Target, the CRISPR-associated endoribonuclease Cas2 from Chloroflexota: MPYVVVAYDIPDDGRRLRVARALWGMIDRVQKSVFEGELEDPHLERLEERIRRLVRAGEDQVRIYLLCAACRRRIRSIGRSIPMEDPEVWIV

Starting minibinder, 63 residues: MSIKEFMLNVLDEIDDAETEDEADSILARHVAEYFRENGPSEEPVRLAARAKAFWLAIQRRRQ

Modelled complex:
């Protein structure tokens, strides 16, 4: 099962909220604009297709990283974690 | 149906809602469908509540 990291830089508030919403129930929010977690290929494909429809290629950037199992176990965290449970906290 | 599939199905439909009542109806239907396939559980209810919170935040920005 792939481990996915999604990072985005989207200036428009509405588009950013829609991208955040698309990621929220799928994988974990770990920073304001970074999500990561396990996601099966069919679900990743649907999520990626949705994100592609949501963004503006000339203004927005979304990067999707796929990590192998060994690499995901070596991820390091430093500092405070952002709470995952309240979308209002994550909007900014 | 997996919980991820549940969430993707919610996402496919939730933008169709123009009122809070419509959003609630959509979310309730998807939760009921999940329960029929998987039995009752708290996770789809928590995800639906979060999807509604996002819907409200998006509505405030006037789409």

The site centres on the target helix carrying L17, A20 and R21 and the following loop with W24, G25 and M26. Binder helix 3 lies across target L17, R21 and W24. Binder helix 1 covers target M26 and H43, and its aspartates pair with target R21, R46 and R50. All structures and binding outcomes here are computed rather than measured.

## Trial 1: L47I

L47, on binder helix 3, only grazes target G25. Replacing it with isoleucine is expected to weaken the complex. The variant has no reliable pose, and so slight a contact explains little. One possibility is that isoleucine, which branches next to the backbone, suits the helix less well.

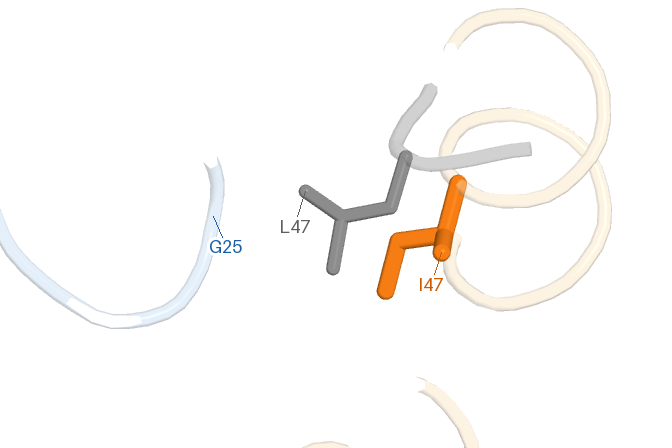
L47I beside target G25, with the old side chain gray, the new one orange and target residues blue. The close-ups each come from a single predicted structure, whose polar contacts are dashed; the text counts only contacts that most of the models share.

## Trial 2: L11F

Binder L11, on helix 1, rests against target R21, A22 and R50, and its backbone hydrogen-bonds to that R50. Phenylalanine here tends to worsen predicted binding. No dependable pose emerges, but the ring may be too bulky for the space leucine fills.

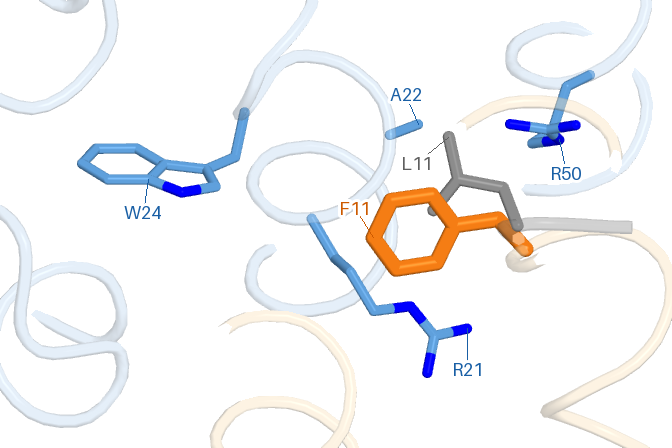
L11F with target R21, A22, W24 and R50.

## Trial 3: E5D/A57E

Binder E5, on helix 1, brushes target H43 and R46, while A57 on helix 3 sits against target E88. Here the pair raises predicted binding and becomes the baseline.

D5 hydrogen-bonds to target H43, and E57 lies against target L17 and I91. Elsewhere, binder K4 and R50 lose hydrogen bonds to the backbone of target M26 and E85, binder A53 leaves target P87, and binder R61 nears the like-charged target R16. The shorter acid may suit the histidine, and glutamate reaches farther than alanine, but neither mutation can be credited alone.

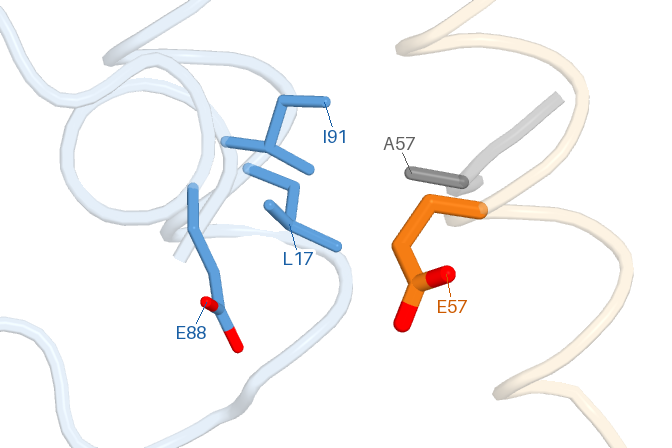
A57E with target L17, E88 and I91.

## Trial 4: R50E/F54E

On binder helix 3, R50 contacts target W24 and W90, and F54 nestles among target L17, A20, R21, W24, W90 and I91. With both glutamates in place, the design is predicted to bind worse, and it cannot be placed reliably. Burying charge against a largely nonpolar patch is a likely cost, though the two effects cannot be separated.

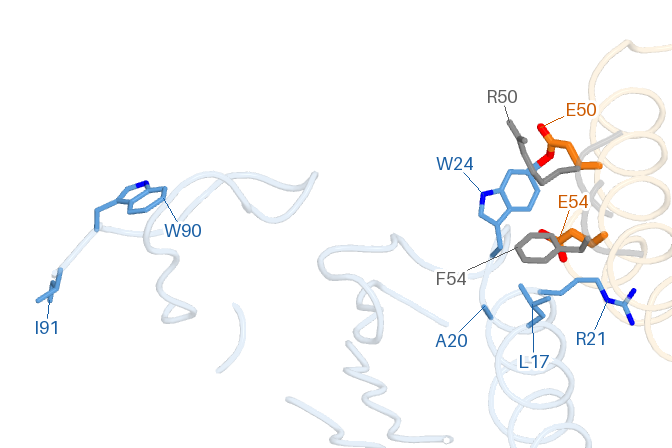
R50E/F54E with target L17, A20, R21, W24, W90 and I91.

## Trial 5: L47I

In the E5D/A57E baseline, binder L47 leans on target W24. Isoleucine in this setting lowers computed affinity. It still touches W24, so the contacts don't explain the drop. Side-chain shape or helix preference may be responsible.

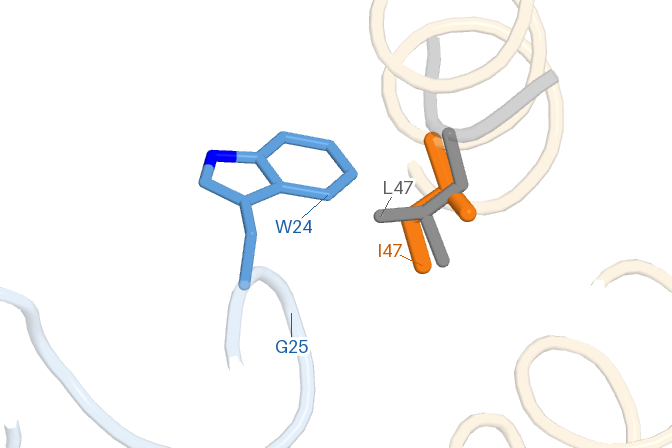
L47I with target W24 and G25.

## Trial 6: R61A

Binder R61, near the end of helix 3, touches target D13 and L17 and forms a salt bridge with D13, but also lies near target R16. With alanine, modelled affinity is about level with the baseline, which is retained. A61 only skims target D13, G14 and L17. Losing an attraction and a repulsion together may roughly cancel out.

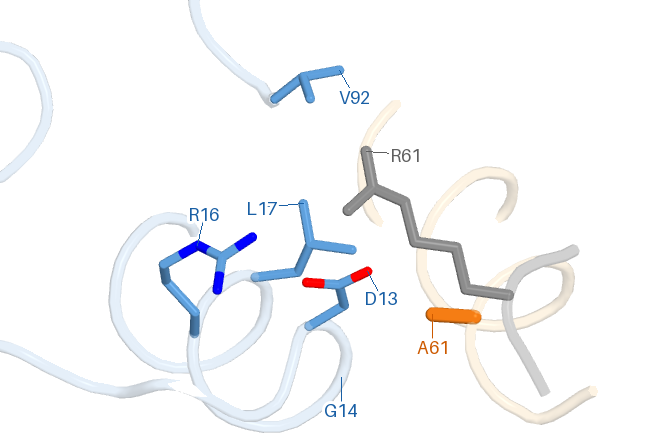
R61A with target D13, G14, R16, L17 and V92.

## Trial 7: K4A/R61E

Binder K4, on helix 1, lies along target M26, L39 and H43 and hydrogen-bonds to the backbone of target E38. Binder R61 pairs with target D13. The double mutation is expected to weaken the complex greatly.

There is no trustworthy pose. Alanine probably gives up the lysine's packing and hydrogen bond, while glutamate may repel D13. Tolerance of R61A does not put the blame on K4A, because reversing a charge differs from removing it.

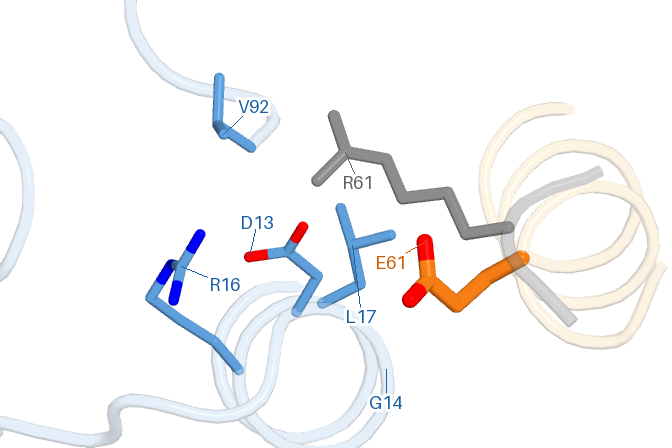
R61E with target D13, G14, R16, L17 and V92.

## Trial 8: F54H

Binder F54 fills the patch formed by target L17, A20, R21, W24, W90 and I91. Histidine there sharply worsens predicted binding and leaves the pose uncertain. Its smaller, polar ring is probably costly to bury on this surface without a hydrogen-bond partner.

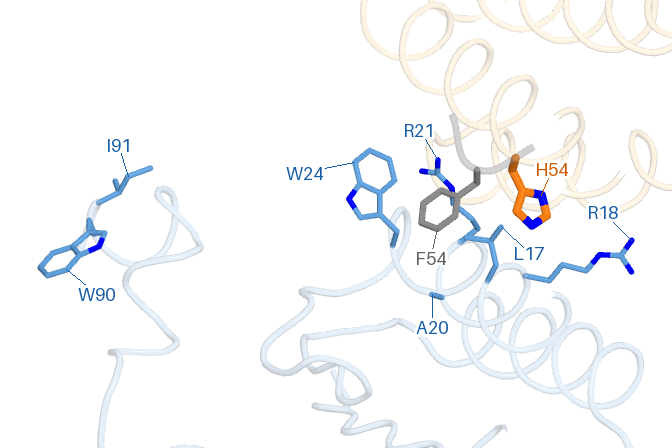
F54H with target L17, R18, A20, R21, W24, W90 and I91.

## Trial 9: M7A

Binder M7, on helix 1, covers target G25 and M26. Here alanine lowers computed binding. The placement is unreliable, but a lone methyl group probably cannot reach the loop as methionine does.

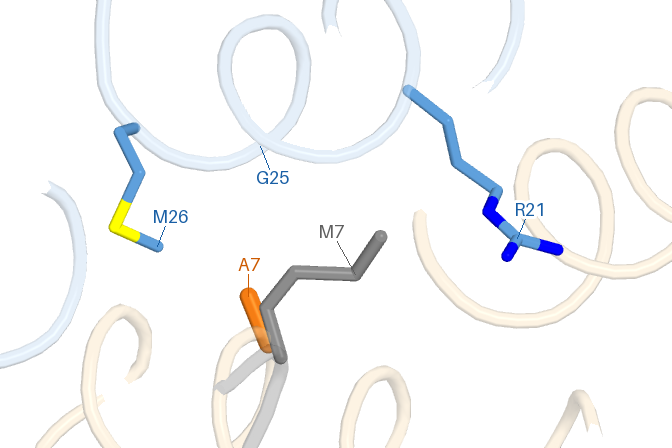
M7A with target R21, G25 and M26.

## Trial 10: L11W

Binder L11 still sits among target R21, A22 and R50. With tryptophan in its place, the design is predicted to bind worse.

W11 keeps those contacts and adds a hydrogen bond to the backbone of target R21. Binder K4 gains one to the backbone of target M26, and binder D15 forms a salt bridge with target R50, while binder R61 loses its bridge to target D13. As with phenylalanine, accommodating a large ring may cost more than any new contacts repay.

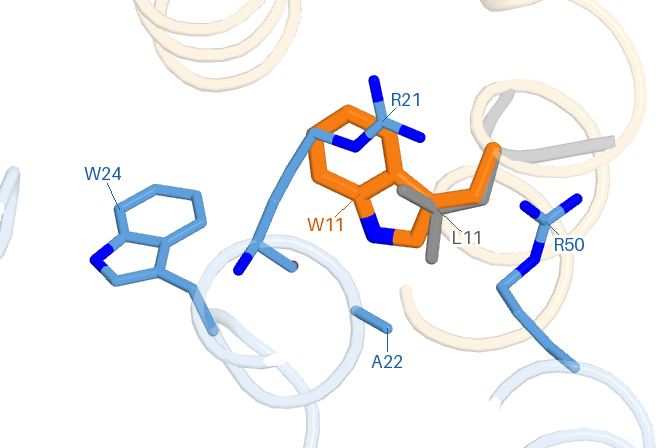
L11W with target R21, A22, W24 and R50.

## Trial 11: A51Y

Binder A51, on helix 3, scarcely reaches target R21. With tyrosine, predicted affinity is far above the baseline, so A51Y is carried forward with E5D/A57E. Y51 now presses against R21. The ring plausibly fills unused space, and aromatic faces generally pair well with arginine's flat, charged tip.

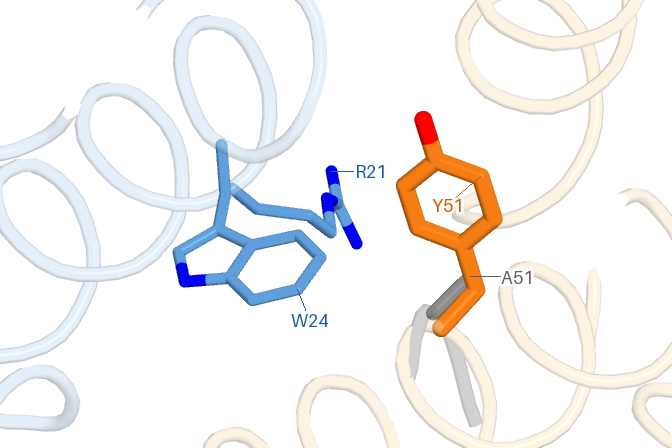
A51Y with target R21 and W24.

## Trial 12: R61A

In this baseline, binder R61 touches target D13 and L17 and remains near target R16, but has no salt bridge. Alanine is expected to leave the complex about as stable, and it is not kept. A61 makes only glancing contacts, binder I58 picks up target R21, and binder F54 loses target L17. The arginine again seems to offer little net benefit.

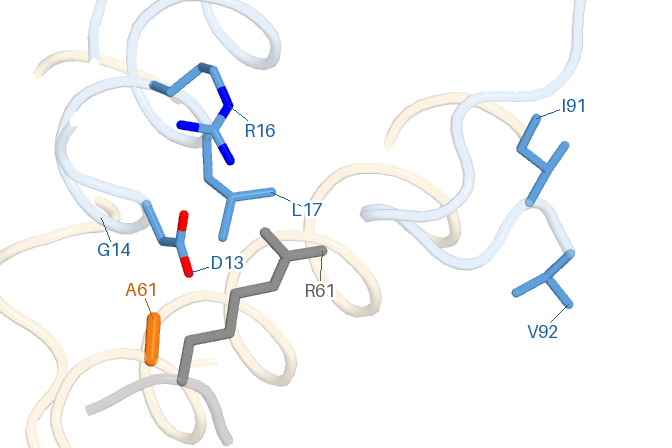
R61A with target D13, G14, R16, L17, I91 and V92.

## Trial 13: I14V

Binder I14, on helix 1, has only marginal contact with target R21. Trimming it to valine greatly worsens modelled binding. V14 makes the same faint contact, so the interface offers no explanation. The extra carbon might support the binder's own helix packing.

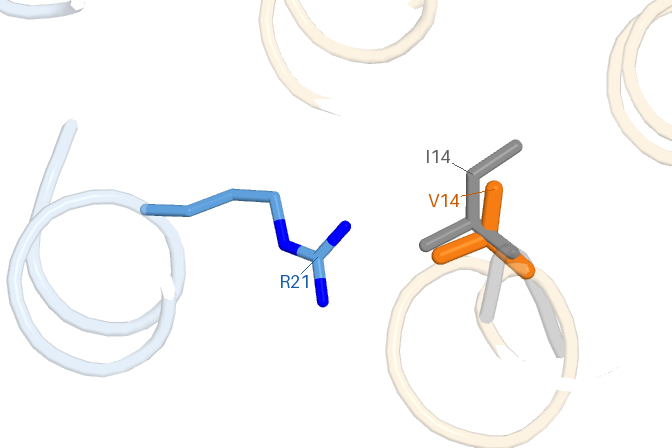
I14V with target R21.

## Trial 14: F54T

Binder F54 now spans target L17, A20, R21 and W24. Here threonine lowers predicted binding. T54 retains only R21, which suggests, together with the other substitutions here, that the patch needs a broad nonpolar side chain.

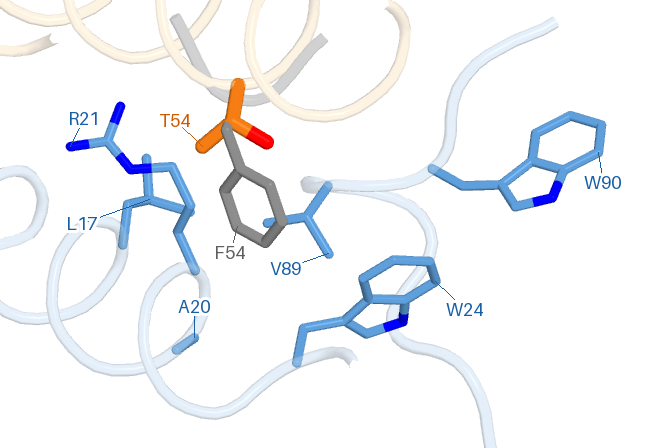
F54T with target L17, A20, R21, W24, V89 and W90.

## Trial 15: M7F

Binder M7 lies over target G25 and M26. With phenylalanine in place, the design is expected to bind far worse.

F7 contacts target W24 and G25 but loses M26. Binder Y51 gains target W24, binder I58 gains target R21, and binder R61 hydrogen-bonds to the backbone of target D13. Since alanine also fares poorly, methionine may have both the reach and the flexibility to follow this loop.

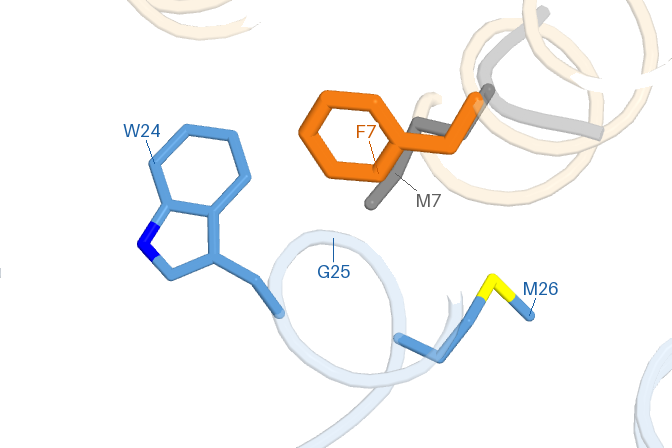
M7F with target W24, G25 and M26.

## Trial 16: R50W

Binder R50, on helix 3, rests on target W24. Swapping it for tryptophan raises predicted affinity, and the mutation is kept.

W50 holds the same contact, while binder A53 and E57 now meet target W90 and binder R61 hydrogen-bonds to its backbone. Better aromatic packing, engagement of the W90 loop and less positive charge facing an arginine-rich site could all contribute.

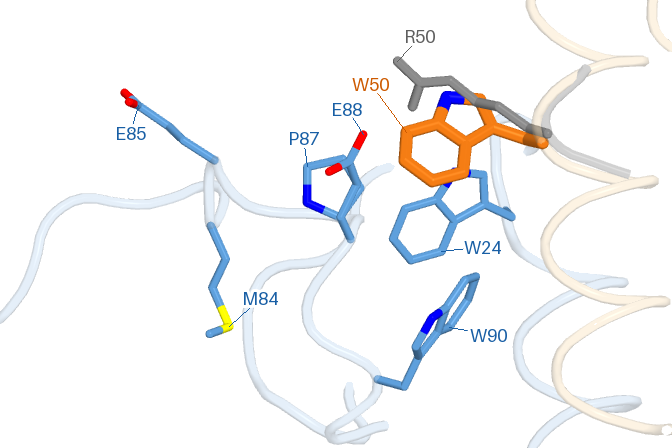
R50W with target W24, M84, E85, P87, E88 and W90.

## What this target wants

The best design overall carries E5D/R50W/A51Y/A57E: MSIKDFMLNVLDEIDDAETEDEADSILARHVAEYFRENGPSEEPVRLAAWYKAFWLEIQRRRQ

It is predicted to bind far better than the start, and its interface is modelled with confidence.

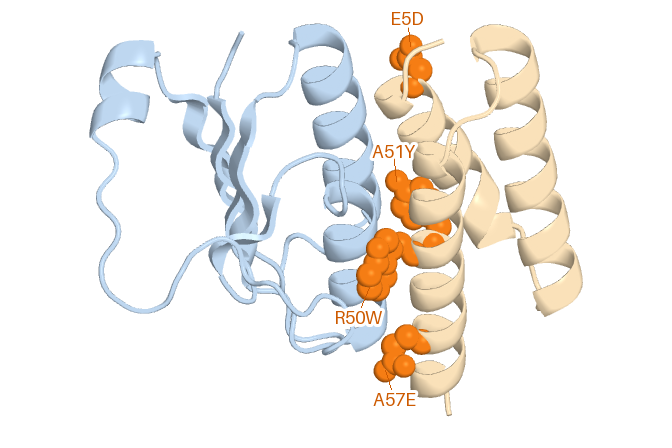
The final complex, with the target pale blue, the binder pale orange and side chains that differ from the start as orange spheres.

On binder helix 3, the predictions favor an aromatic cluster: W50 on target W24, Y51 on target R21, and F54 across target L17, A20, R21, W24 and W90. On helix 1, they favor flexible M7 over target G25 and M26, and medium-sized L11 beside target A22.

Around that core, binder D12 and D15 pair with target arginines, though neither is varied. Binder D5 and E57 are supported only as a pair, and K4 is probably worth keeping. Position 61 tolerates alanine in both backgrounds tried.

The predictions argue against small or polar residues at binder position 54, rings at 11, alanine or phenylalanine at 7, and the combinations R50E/F54E and K4A/R61E. They also favor leaving I14 and L47 alone, since even conservative mutations at these lightly contacting positions reduce computed binding.